# Designing a minibinder against a bacterial nucleotidyltransferase

The target is a bacterial nucleotidyltransferase, or possibly one domain of it: MLYLTPLERALNRLKEGWTRYLAHPDDEQLRDGLIQRFEFTYELSHKTLKRFLEANSASPEEYDRMGFPDMIRSANEAGLLKSAWPQWSVFRKMRNLTSHTYNEATAKQVVATIPDFTAEAEFLLATLKERIA

The binder starts as: SAEERLEARVLKRRIQTLRSYASDPEFDADDLEVLADMGEEKLRNVSGISPEDRAELERMLAEVRERIREKRRRQ

Nothing here is measured: all structures and effects on binding are computed predictions.

## The binder's first helix

The first round changes T to Q at position 17 of the starting design, our initial template. Binder T17 rests against target Q36 and hydrogen bonds to it. Does this change compromise predicted binding?

Yes, it does, and the template stays. The variant cannot be placed reliably on the target, so its contacts are unknown. The longer glutamine may not fit where threonine does.

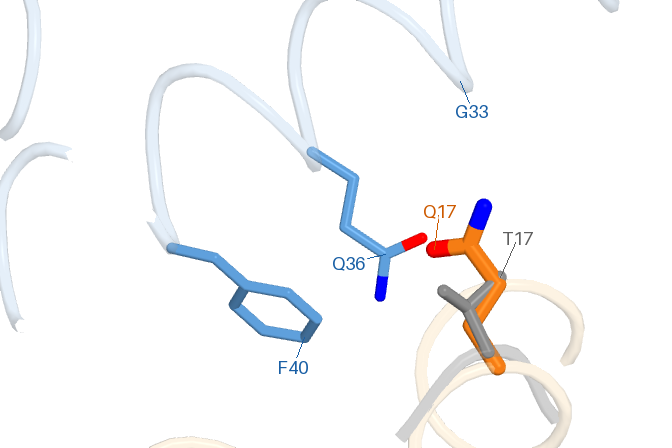
T to Q at position 17, overlaid on the template's pose, with the old side chain gray, the new one orange and target G33, Q36 and F40 blue. Throughout, dashed lines are the polar contacts of just the one model drawn; the text follows the consensus of the predictions, so the two can differ.

Binder E7 lies against target Y102. Does changing E to K at position 7 reduce the modelled affinity?

No, predicted affinity increases, and K7 joins the template. Lysine still lies against Y102, while binder E26 gains contact with target R9, and binder K42 with target E39. Both side chains offer a carbon stem to the aromatic ring, so the local contacts do not explain why reversing the charge helps.

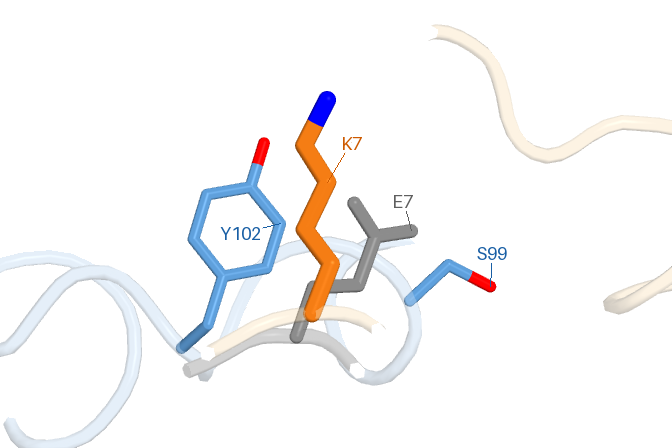
E to K at position 7, with target S99 and Y102.

## The second helix

Binder V34 touches target K47. How does changing V to F at position 34 alter the interaction?

The predicted interaction is greatly enhanced, and the template now carries both K7 and F34. The ring contacts target E43 as well as K47, probably covering their carbon stems better than valine can. The first helix also rearranges its contacts. Binder R9 forms salt bridges with target E28 and D32, and binder R13 meets target G33. Binder R13 and R14 give up their bridges to D32, and R14 loses a backbone hydrogen bond with target Q36.

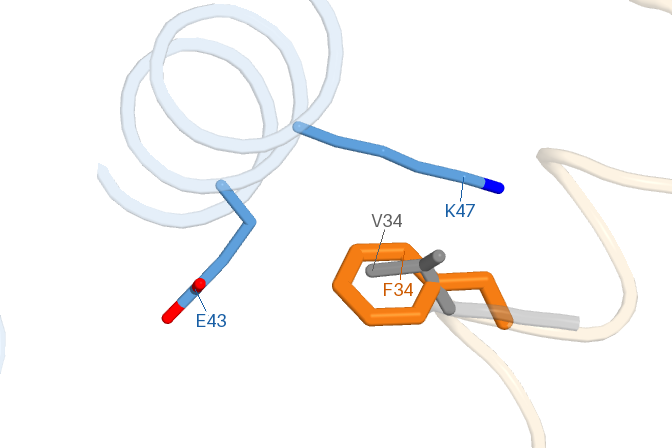
V to F at position 34, with target E43 and K47.

## The middle of the first helix and the loop

In this template, binder T17 sits against target Q36 and F40. What effect does T to Q at position 17 have in the new setting?

A very unfavourable one: predicted binding suffers badly, and T17 stays. Glutamine keeps Q36 but loses F40, and the salt bridges from binder R9 disappear as some older contacts return. Two setbacks with glutamine suggest that this site suits a compact side chain.

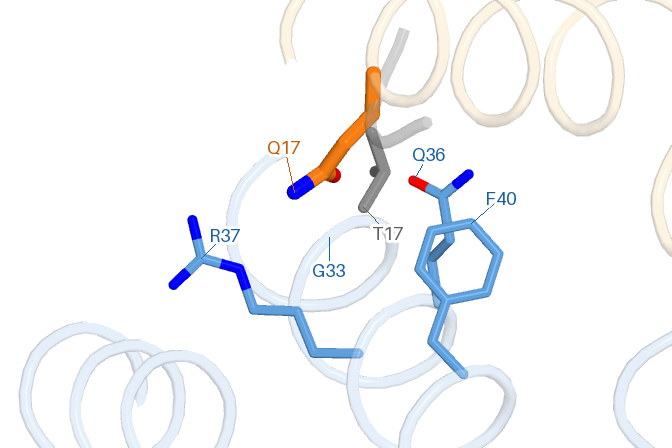
T to Q at position 17, with target G33, Q36, R37 and F40.

Binder R13 stretches along target D32, G33 and Q36. Should you expect R to S at position 13 to boost binding?

No, expect a decline, so the template keeps arginine. Serine only grazes those three residues and is probably too short to cover the patch.

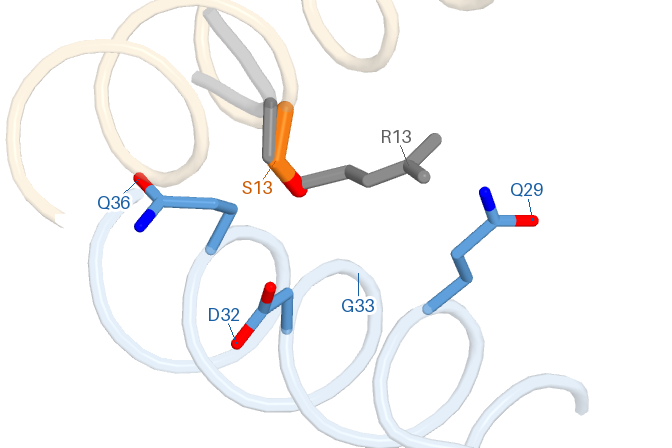
R to S at position 13, with target Q29, D32, G33 and Q36.

In the loop between the helices, binder E26 leans on target R9. Is a variant with E to G at position 26 expected to keep, gain or lose binding?

It is predicted to keep about the same binding, and the template is unchanged. Glycine scarcely reaches target Y3, T5, P6 and R9, while binder F27 picks up target L44. The glutamate side chain appears to contribute little.

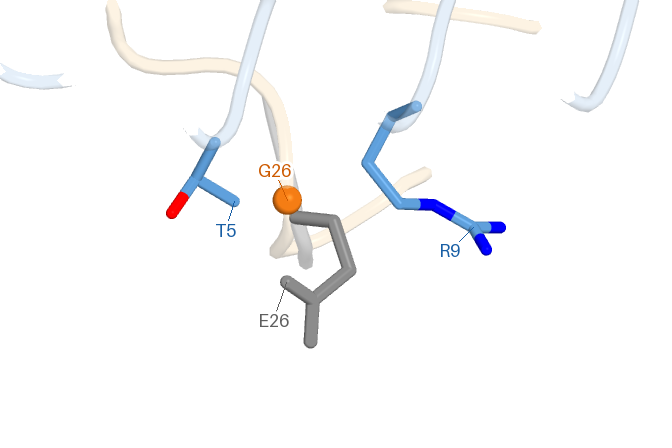
E to G at position 26, with target T5 and R9.

Back on the first helix, binder R14 lies across target Q36, E39 and F40, forming a salt bridge with E39. Does R to A at position 14 compromise binding?

Yes, severely in the prediction, and the change is dropped. Alanine retains only Q36, and binder K42 loses its hydrogen bond to target S99. Lost reach is a plausible cause, though this round removes length and charge together and cannot separate them.

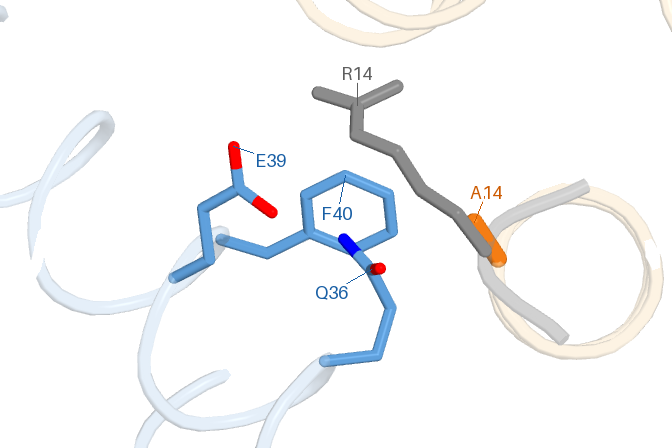
R to A at position 14, with target Q36, E39 and F40.

One helical turn along, binder L18 also touches target F40. Does L to V at position 18 reduce affinity?

Yes, predicted affinity falls sharply, so leucine stays. Valine still touches F40, but binder D24 no longer nestles against target R9 and R13. Valine is shorter, branches closer to the backbone and is less comfortable in a helix, any of which might disturb the fit.

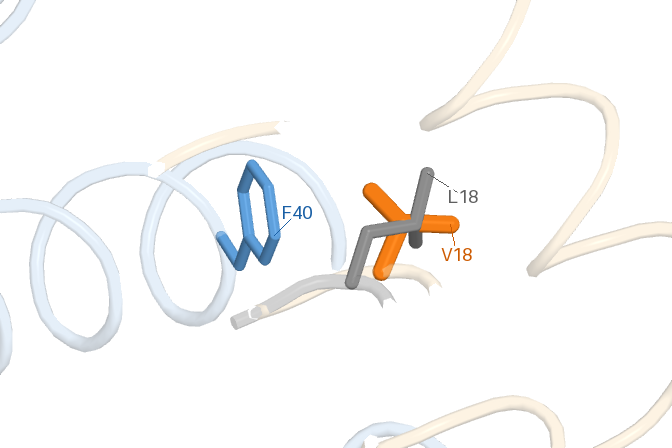
L to V at position 18, with target F40.

## The loop and its flanking helices

This round returns to binder E26 and its contact with target R9. How does E to Q at position 26 alter the interaction?

It leaves the predicted interaction essentially unaltered, and E26 remains. Glutamine keeps the contact and adds a hydrogen bond to target R9. Together with the glycine result, this suggests a tolerant position, where an extra hydrogen bond need not bring a gain.

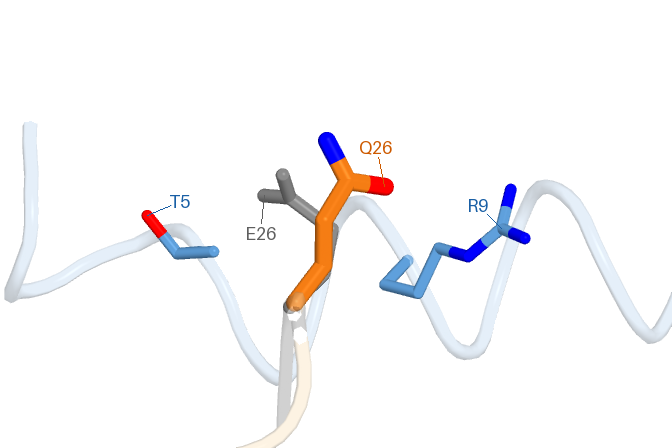
E to Q at position 26, with target T5 and R9.

On the second helix, binder M38 rests on target E43. What is the effect of M to V at position 38?

It is neutral: modelled binding is about the same, and the template keeps methionine. Valine still reaches E43, which may be all this position needs. Salt bridges from binder R9 to target E28 and from binder K42 to target E39 disappear without evident cost.

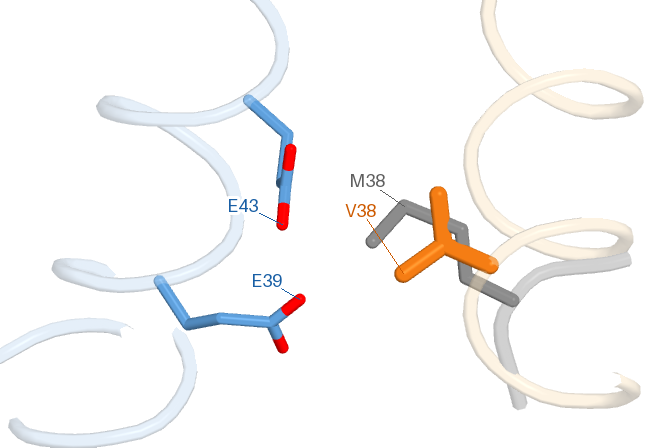
M to V at position 38, with target E39 and E43.

The ring of binder F27, in the loop, sits among target P6, R9, A10 and R13. Should you expect F to Y at position 27 to boost binding?

No, expect a steep decline, and the change is set aside. Tyrosine hydrogen bonds to the backbone of target A10, but of the four residues it stays snug only against R9. Binder S20 also loses its hydrogen bond to target R13. Making room for the hydroxyl probably pulls the ring out of its seat.

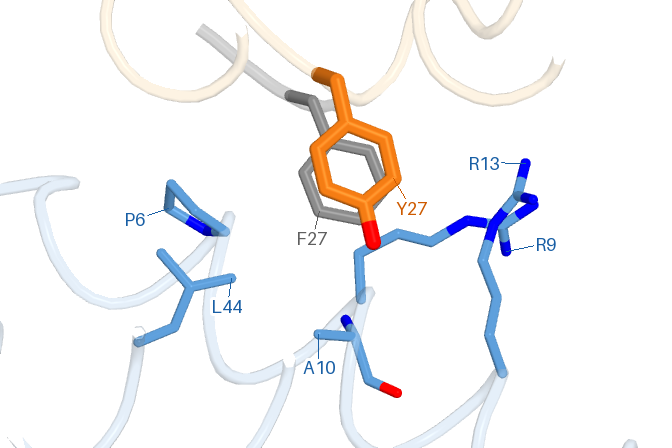
F to Y at position 27, with target P6, R9, A10, R13 and L44.

On the first helix, binder R13 carries a positive charge over target D32, G33 and Q36. With R to E at position 13, is binding likely to be kept, gained or lost?

A large loss is predicted, so arginine stays. Glutamate touches the same three residues, but it brings a negative charge beside target D32, and repulsion could explain why it costs more than serine. Nearby, binder K7 slips from target Y102 to T101.

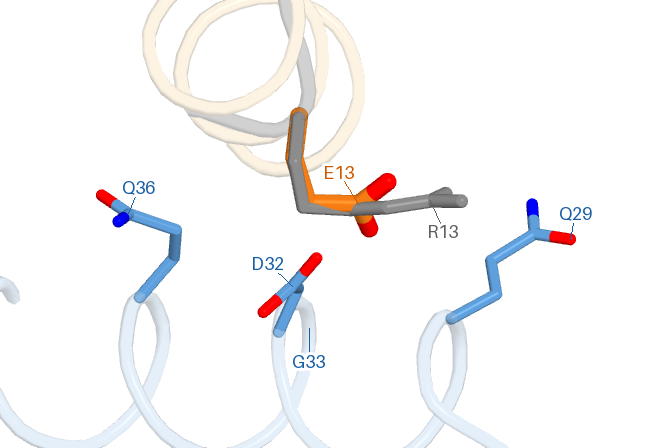
R to E at position 13, with target Q29, D32, G33 and Q36.

Consider binder F27 again, against target P6, R9, A10 and R13. Does F to V at position 27 compromise binding?

Yes, predicted binding is far worse, and F27 is retained. No dependable bound arrangement emerges, so there are no new contacts to read. Valine is nonpolar but may be too small to fill the ring's place.

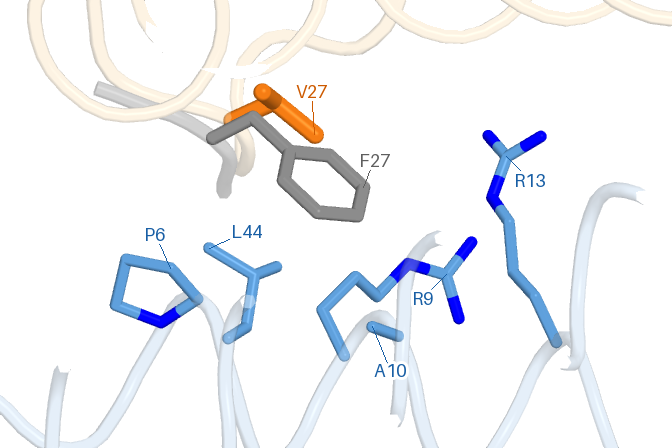
F to V at position 27, overlaid on the template's pose, with target P6, R9, A10, R13 and L44.

Another round changes R to A at position 13, where the binder's arginine covers target D32, G33 and Q36. Does this reduce affinity?

Yes, computed affinity decreases, and the template stands. Alanine only brushes D32 and Q36, and binder K7 loses target Y102. As with serine, a short side chain seems to leave the patch uncovered, which does less harm than placing an acid there.

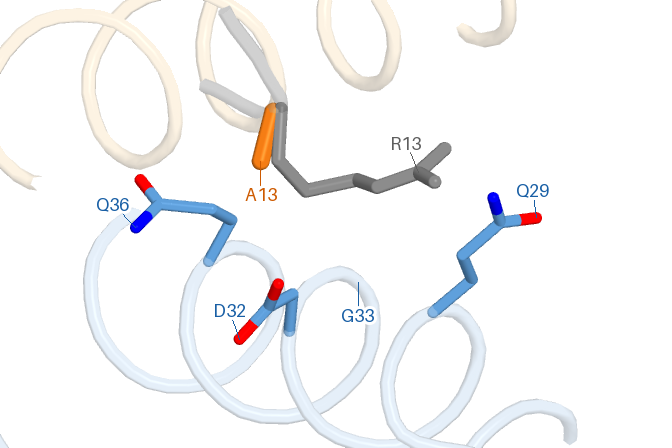
R to A at position 13, with target Q29, D32, G33 and Q36.

## Along the target helix from Q36 to K47

Binder F34 lies over target E43 and K47. How does F to Y at position 34 alter the interaction?

The modelled interaction is about the same, and the template keeps phenylalanine. Tyrosine contacts the same pair, suggesting that the ring is what counts. Unlike position 27, this site appears to have room for a hydroxyl.

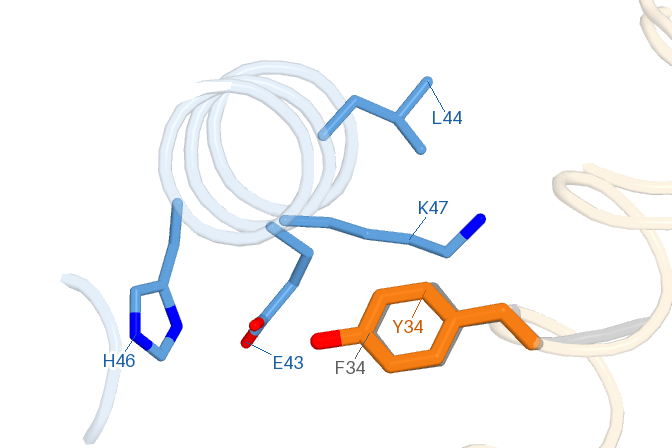
F to Y at position 34, with target E43, L44, H46 and K47.

Binder R14 spans target Q36, E39 and F40 and pairs its charge with E39. What effect does R to M at position 14 have on binding?

A neutral one: predicted binding holds about steady, and R14 stays. Methionine loses the salt bridge but keeps Q36 and F40, while binder R13 gains a hydrogen bond to target Q29 and binder M38 reaches target E39. Set beside alanine, this suggests that length matters more than charge here, although the added contacts may also compensate.

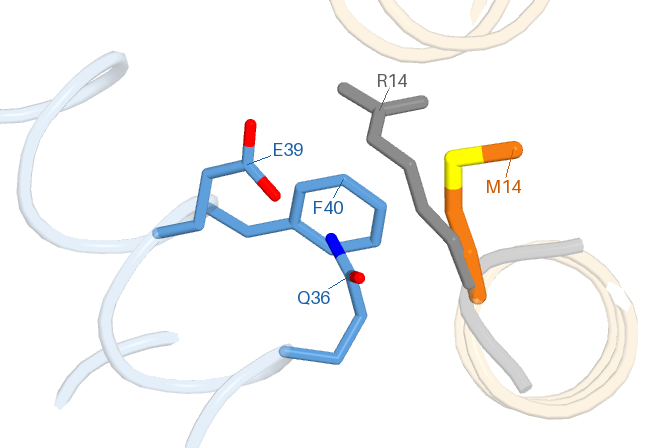
R to M at position 14, with target Q36, E39 and F40.

## The whole interface

The best design carries E to K at position 7 and V to F at position 34. It is predicted to bind far better than the start, with a confidently modelled interface.

Its sequence is: SAEERLKARVLKRRIQTLRSYASDPEFDADDLEFLADMGEEKLRNVSGISPEDRAELERMLAEVRERIREKRRRQ

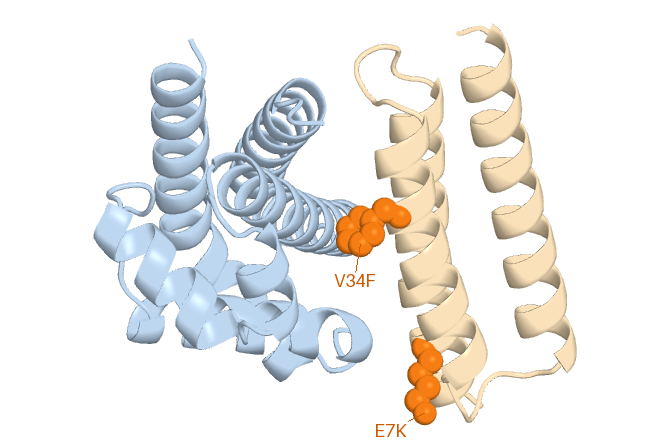
The final complex, with the target pale blue, the binder pale orange and the changed side chains, K7 and F34, as orange spheres.

The predictions favour a binder that covers target Q36 and F40 with closely fitted side chains: a long one at position 14, either arginine or methionine, a compact threonine at 17 and leucine at 18. They favour arginine at 13 beside target D32, and lysine over glutamate at 7. Two rings complete the picture, phenylalanine at 27 against target P6, R9, A10 and R13, and phenylalanine or tyrosine at 34 across target E43 and K47. Positions 26 and 38 tolerate the changes tried.

The same predictions argue against a short or acidic side chain at 13, alanine at 14, glutamine at 17, tyrosine at 27, and valine at 18, 27 or 34. On this surface, they seem to reward reach and shape more consistently than an extra hydrogen bond or salt bridge.